Engineer: The target is an archaeal DUF460 domain-containing protein: MLKVGVLAKDFRVYNRLMNLLKIMNQSFSSLSPDDNYSSFDIVFTDMDLRGRNIIRTDGREEFRIRQLVRSREGGTIVVGIDPGPAPGVATLADNIVIDRRSIYNMPEIREYVTRVSRECVYRKFIVKIGDGDRRYRNQIIKNLYGFRLQIVNEKGSSRTAKRGDDSRSAVSIALSNDIL

The starting design is a 66-residue minibinder: DNGEVIAIIFLWHDEIKNANVYLMVIKYSDDDFELVPYGVDVKTGKIKVHFTQRVNRKEYEEIMAQ

Folding the sequences together gives this model.
Amino acid sequence: MLKVGVLAKDFRVYNRLMNLLKIMNQSFSSLSPDDNYSSFDIVFTDMDLRGRNIIRTDGREEFRIRQLVRSREGGTIVVGIDPGPAPGVATLADNIVIDRRSIYNMPEIREYVTRVSRECVYRKFIVKIGDGDRRYRNQIIKNLYGFRLQIVNEKGSSRTAKRGDDSRSAVSIALSNDIL
Amino acid sequence: DNGEVIAIIFLWHDEIKNANVYLMVIKYSDDDFELVPYGVDVKTGKIKVHFTQRVNRKEYEEIMAQ
Repeated sequence: MLKVGVLAKDFRVYNRLMNLLKIMNQSFSSLSPDDNYSSFDIVFTDMDLRGRNIIRTDGREEFRIRQLVRSREGGTIVVGIDPGPAPGVATLADNIVIDRRSIYNMPEIREYVTRVSRECVYRKFIVKIGDGDRRYRNQIIKNLYGFRLQIVNEKGSSRTAKRGDDSRSAVSIALSNDIL
Repeated sequence: DNGEVIAIIFLWHDEIKNANVYLMVIKYSDDDFELVPYGVDVKTGKIKVHFTQRVNRKEYEEIMAQ
């Protein structure tokens, strides 16, 4: 079990970290100055402290925090987008899902991808887009200018996805190597 | 010293320490508040105060709106 600590002087930083870690279903410990920080795998702090396991943050870089908790290799980030009847997005860090959600409008899709690319650390950043709705797919391609895009053949991979949770289809798209 | 406790808010259960974490809010004046996060050990009842912080009314209202 990953052992996470939060050592925050500013309650606003503490609150942002607590809320994010709760959403991620990640157990953590609230730390005081006299606690032993070295017993933790990661300590998030707003303080200028040094240590191999110490990450300085103000709690605003959501996707970096998600990445650090789930995968610390910093290799490849993939964002999968399912343009079907109920569109979804998913972000994978080195094949590990760090986030998935439903996003129903075009400007929010670009905003999401931009935040992930800005906040995460990586050597490669790829957006994979499903081929299930060609008109919506083409709109996404146009609006995501500047990103490396791959179109994924969805046949067979997304047929189990149903209404209201296309973020699971987005995970399948992100993992797929069936590039068109 | 002359502050009034105006709220005690449950924040989170710390599974690692087996402690319940709360925020105590103390009002000193219309523009001067203190945020006192603390943990209570579930088995012993021992209280451990974390970092405390003084904030103005604008900051307090922003925090409480979340």

Where does it sit?

Analyst: Against the target's helical residues Phe11, Arg12, Met18 and Lys22, and its loop from Ser27 to Asp35. All structures and binding outcomes here are predicted, not measured. Each candidate is compared with the template, the best design so far.

Engineer: The binder's strand residue Leu35 touches the target's Phe11. Does L35I hurt binding?

Analyst: No, predicted binding is essentially unchanged. Isoleucine also reaches Phe11, so either hydrophobic shape seems to serve. The template stays.

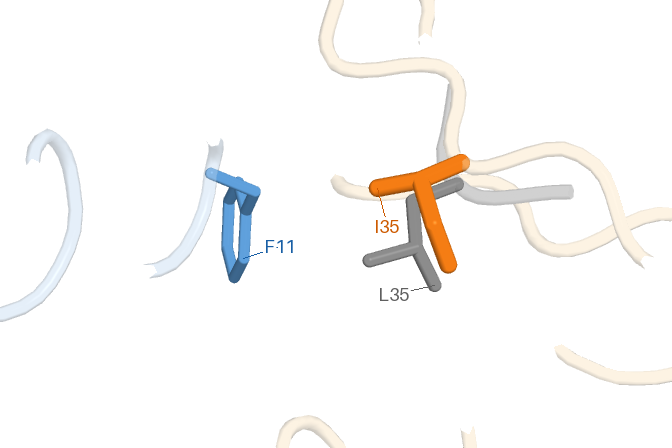
L35I beside the target's Phe11, with the old side chain gray, the new one orange and target residues blue. The close-ups each come from a single predicted structure, whose polar contacts are dashed; the text counts only contacts that most of the models share.

Engineer: The binder's Lys48 forms salt bridges with the target's Asp34 and Asp35. After K48Y, how well does it bind?

Analyst: Less well, by prediction. Tyrosine finds no lasting partner, probably because this acidic patch favors a positive charge. Lysine stays.

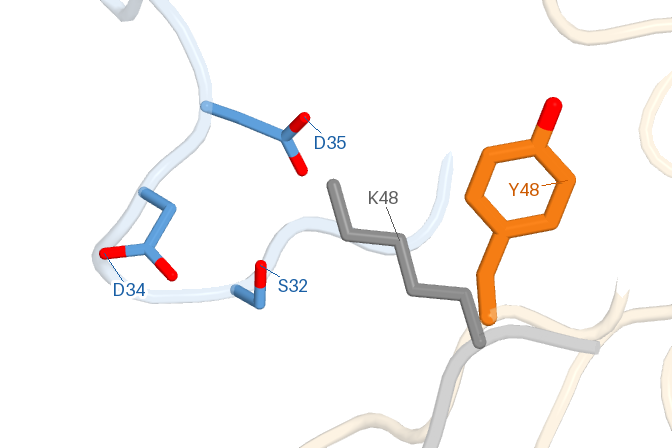
K48Y near the target's Ser32, Asp34 and Asp35.

Engineer: In the binder's loops, Glu15 hydrogen-bonds to the target's Ser27, Lys17 engages the Ser30 backbone and Asp35, and His50 touches Ser30. Is binding gained or reduced with E15N, K17N and H50Q?

Analyst: Reduced, in the prediction. Asn15 lets go, Asn17 only grazes the target's Ser29, and Gln50 shifts to its Tyr14. Lost polar contacts may be responsible, but no change is isolated. None is kept.

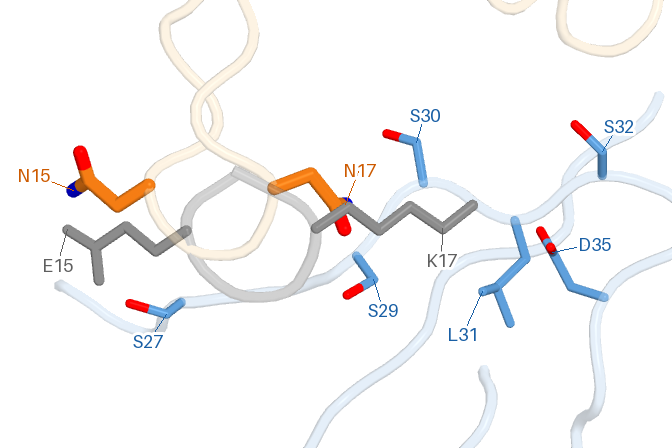
K17N and E15N near the target's Ser27, Ser29, Ser30 and Asp35.

Engineer: Trp12, on the binder's first strand, lies against the target's Met18, Lys22 and Phe28. Is W12R deleterious?

Analyst: No, it is predicted to be advantageous. Arginine still touches Met18 and Phe28, and hydrogen-bonds to Ser30 and the Phe28 backbone. Those bonds may help, or a slimmer side chain may simply fit better. This becomes the template.

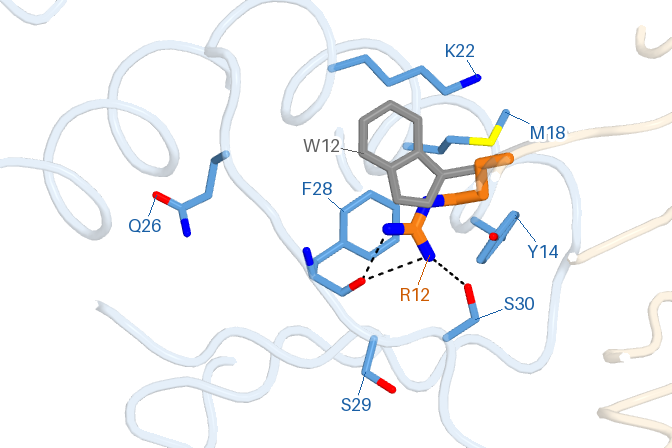
W12R among the target's Met18, Lys22, Phe28 and Ser30.

Engineer: Besides that arginine, the binder has Phe51 against the target's Leu7, Ala8, Lys9, Pro33 and Met47, and Ile63 against its Phe11 and Arg12. Do R12V, F51D and I63M hurt binding?

Analyst: Yes, they are predicted to hurt. Val12 touches the target without hydrogen bonding, Asp51 retains only Lys9, and Met63 loses Phe11. Reduced hydrophobic contact is a plausible cause, though the changes can't be separated. The template stays.

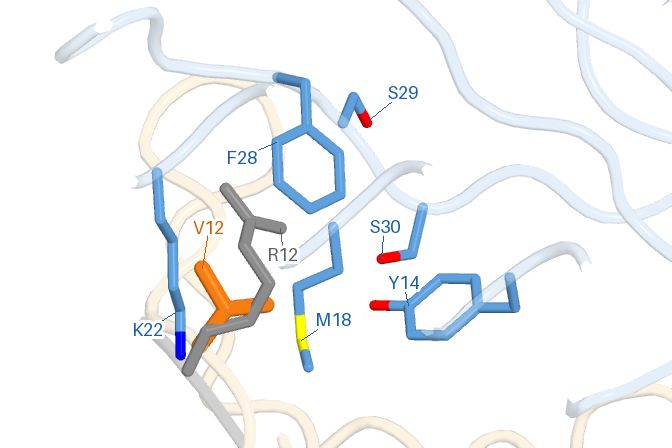
R12V near the target's Met18, Lys22 and Phe28.

Engineer: The binder's Arg12 and Lys17 both engage the target's Ser30, while Ile47 has no regular partner. After R12Y, K17R and I47T, how well does it bind?

Analyst: Better than before, as modelled. Tyr12 touches the target's Met18, Lys22 and Phe28 and hydrogen-bonds to Phe28 and Ser30. Arg17 preserves lysine's contacts and adds Ser29, while Thr47 stays uninvolved. A closer fit along the loop may explain it, but the credit is shared, and all three enter the template.

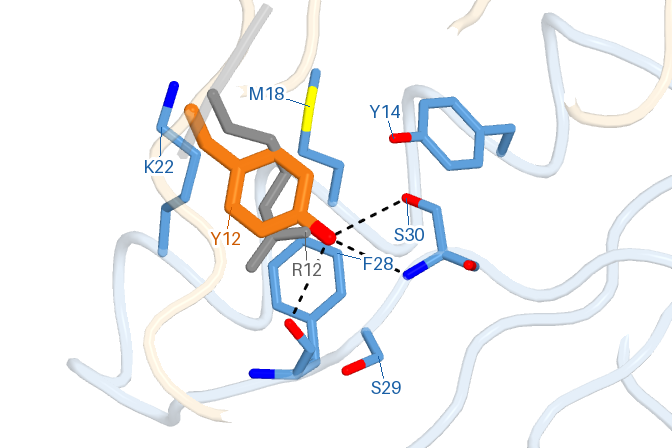
R12Y among the target's Met18, Lys22, Phe28 and Ser30.

Engineer: Asp14, on the binder's first strand, touches and hydrogen-bonds to the target's Ser29. Is binding gained or reduced with D14Y?

Analyst: Greatly reduced, by prediction. The ring abandons Ser29 for Phe28 and Ser30, while the binder's Leu11 and Tyr12 lose hydrogen bonds to the target's backbone. Its bulk probably disturbs the strand's seating. Aspartate stays.

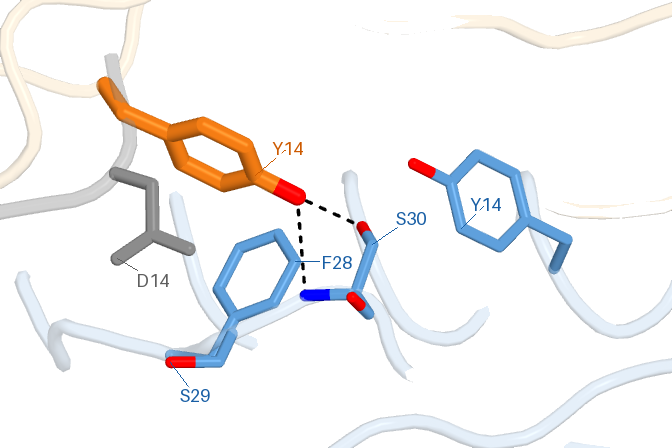
D14Y beside the target's Phe28, Ser29 and Ser30.

Engineer: Ala19, on the binder's second strand, makes no lasting target contact. Is A19S deleterious?

Analyst: No, it is predicted to be neutral. Serine finds no partner either, which likely explains it. The template stays.

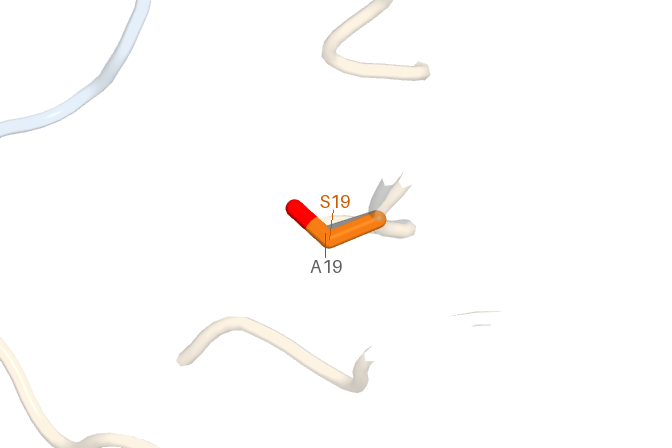
A19S, with no target residue close enough to draw.

Engineer: Back to the binder's Asp14 and its bond to the target's Ser29. Does D14S hurt binding?

Analyst: Yes, predicted binding falls sharply. Serine bonds to the Phe28 backbone instead, and the binder's Glu15 and Arg17 rearrange their hydrogen bonds. Small size alone is not enough, so the carboxylate at Ser29 probably matters. Aspartate stays.

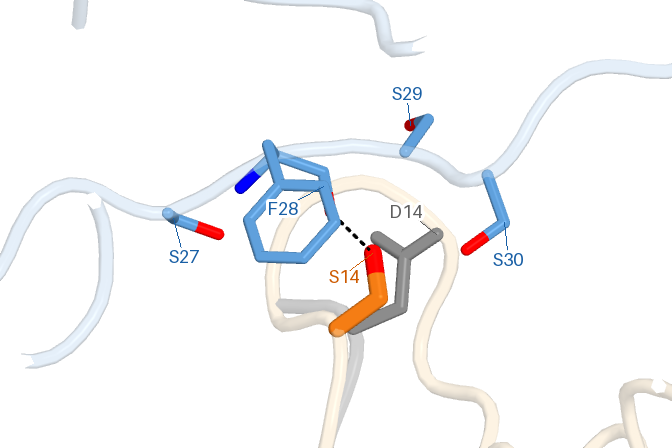
D14S near the target's Ser27, Phe28, Ser29 and Ser30.

Engineer: The binder's Tyr12 spans the target's Met18, Lys22, Phe28 and Ser30. Ile16 touches the target's Lys3, Ser27, Phe28 and Phe40, and Gln53 hydrogen-bonds to its Asp10 and Phe11. After Y12M, I16N and Q53H, how well does it bind?

Analyst: About as well, as modelled. Met12 keeps only Phe28, Asn16 touches Lys3 and bonds to Ser29, and His53 loses the Asp10 bond. New contacts from the binder's Val21 and Pro37 may compensate. The template stays.

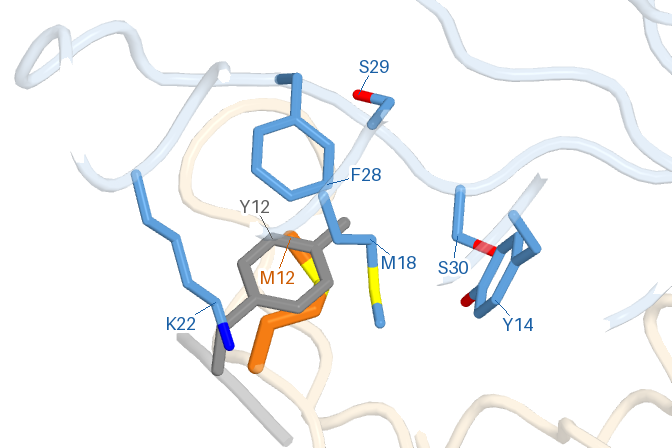
Y12M near the target's Met18, Lys22 and Phe28.

Engineer: The binder's loop residue His50 touches the target's Ser30 and hydrogen-bonds to Ser32. Is binding gained or reduced with H50F?

Analyst: Gained, in the prediction. Phenylalanine gives up that bond but lies against Ser30 and Leu31, while the neighboring binder Phe51 gains the target's Asp10 and Phe11. Nonpolar contact seems worth more here than the bond. This becomes the template.

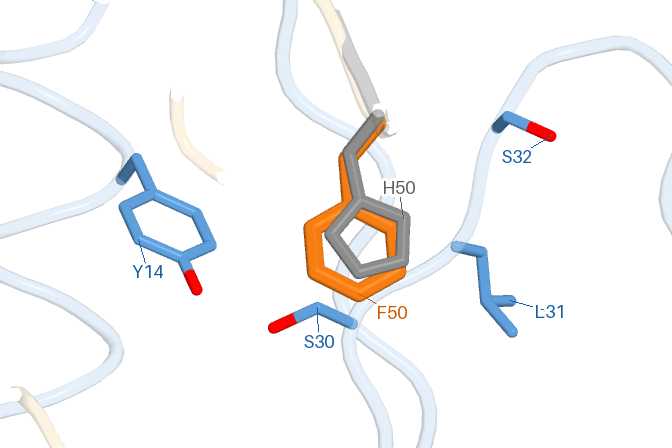
H50F beside the target's Ser30, Leu31 and Ser32.

Engineer: The binder's Asp14 and Glu15 bond to the target's Ser29 and Ser27, and Pro37 touches the target's Tyr14. Are D14E, E15Q and P37G deleterious?

Analyst: Yes, together they are predicted to be. Glu14 and Gln15 preserve those bonds, but Gly37 loses its contact, and the binder's Tyr12, Ile16 and Arg17 loosen on the loop. The longer acid or the flexible glycine could be responsible. None is kept.

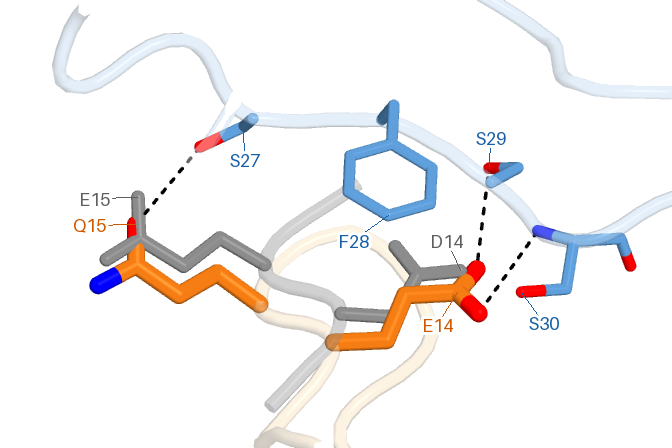
D14E and E15Q near the target's Ser27, Phe28, Ser29 and Ser30.

Engineer: Take the binder's Glu15 alone, bonded to the target's Ser27. Does E15T hurt binding?

Analyst: No, predicted binding hardly moves. Threonine also bonds to Ser27, suggesting the charge is dispensable. The template stays.

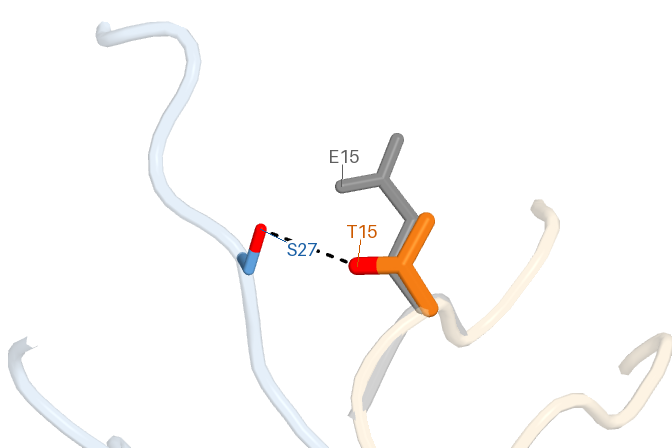
E15T beside the target's Ser27.

Engineer: The binder's loop residue Ile16 touches the target's Lys3, Ser27 and Phe28. After I16F, how well does it bind?

Analyst: About as well, by prediction. The ring keeps those partners and reaches the target's Met1, so there seems to be room but little reward for filling it. Isoleucine stays.

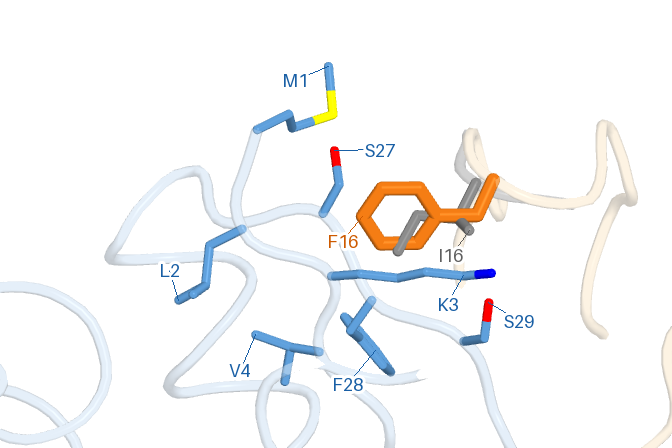
I16F near the target's Met1, Lys3, Ser27 and Phe28.

Engineer: The binder's Tyr12 touches the target's Met18, Lys22 and Phe28, and bonds to Phe28 and Ser30. Is binding gained or reduced with Y12F?

Analyst: Neither; it is predicted to be unchanged. The ring's contacts survive while the hydrogen bonds vanish, suggesting the hydroxyl adds little. Tyrosine stays.

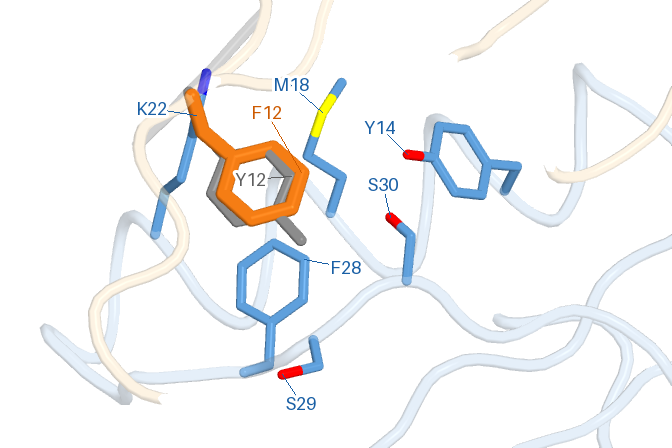
Y12F among the target's Met18, Lys22, Phe28 and Ser30.

Engineer: The binder's Leu35 still touches the target's Phe11. Is L35V deleterious?

Analyst: No, it is neutral as modelled. Valine reaches Phe11 too, and the binder's Pro37 joins it, perhaps offsetting the smaller size. Leucine stays.

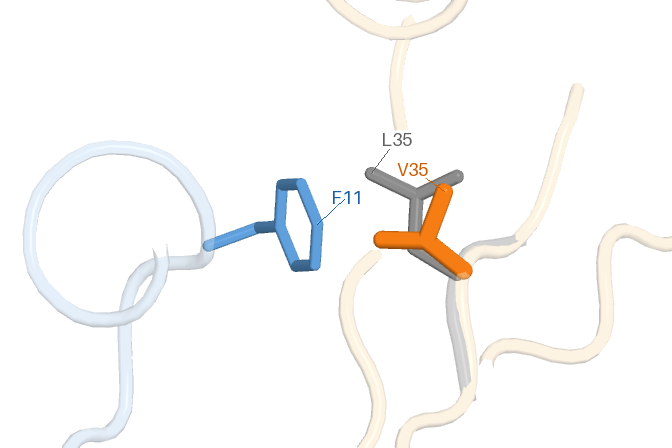
L35V beside the target's Phe11.

Engineer: Which design comes out best?

Analyst: The one carrying W12Y, K17R, I47T and H50F. It is predicted to bind far better than the start, with a confidently modelled interface: DNGEVIAIIFLYHDEIRNANVYLMVIKYSDDDFELVPYGVDVKTGKTKVFFTQRVNRKEYEEIMAQ

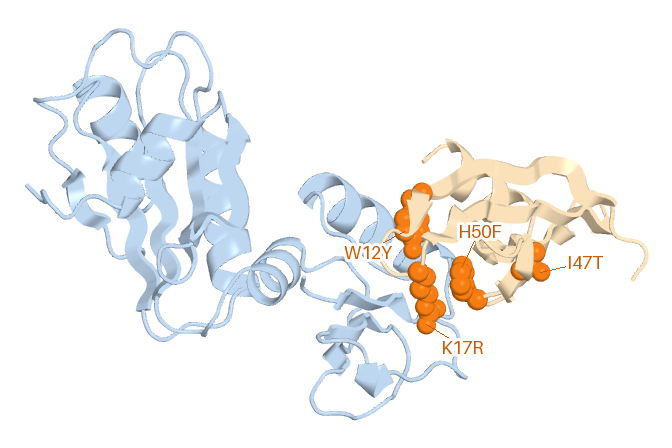
The final complex, with the target pale blue, the binder pale orange and side chains that differ from the start as orange spheres.

Engineer: So what does this target want from a binder?

Analyst: Along the target's loop, the predictions favor aspartate at binder position 14 facing Ser29, lysine at 48 for the acidic patch, and phenylalanine at 50 against Ser30 and Leu31. Tyrosine or phenylalanine at 12 covers the target's Met18, Lys22 and Phe28. Arginine at 17 also pairs with the target's Asp35, though its separate value is untested.

Around the target's Phe11, the favored design places hydrophobic side chains at binder positions 23, 35, 51 and 63, with Gln53 bonding to the backbone. Binder positions 15, 16, 19 and 35 tolerate some variation. The predictions argue most strongly against tyrosine or serine at 14, and also against trading the charge at 48 for tyrosine.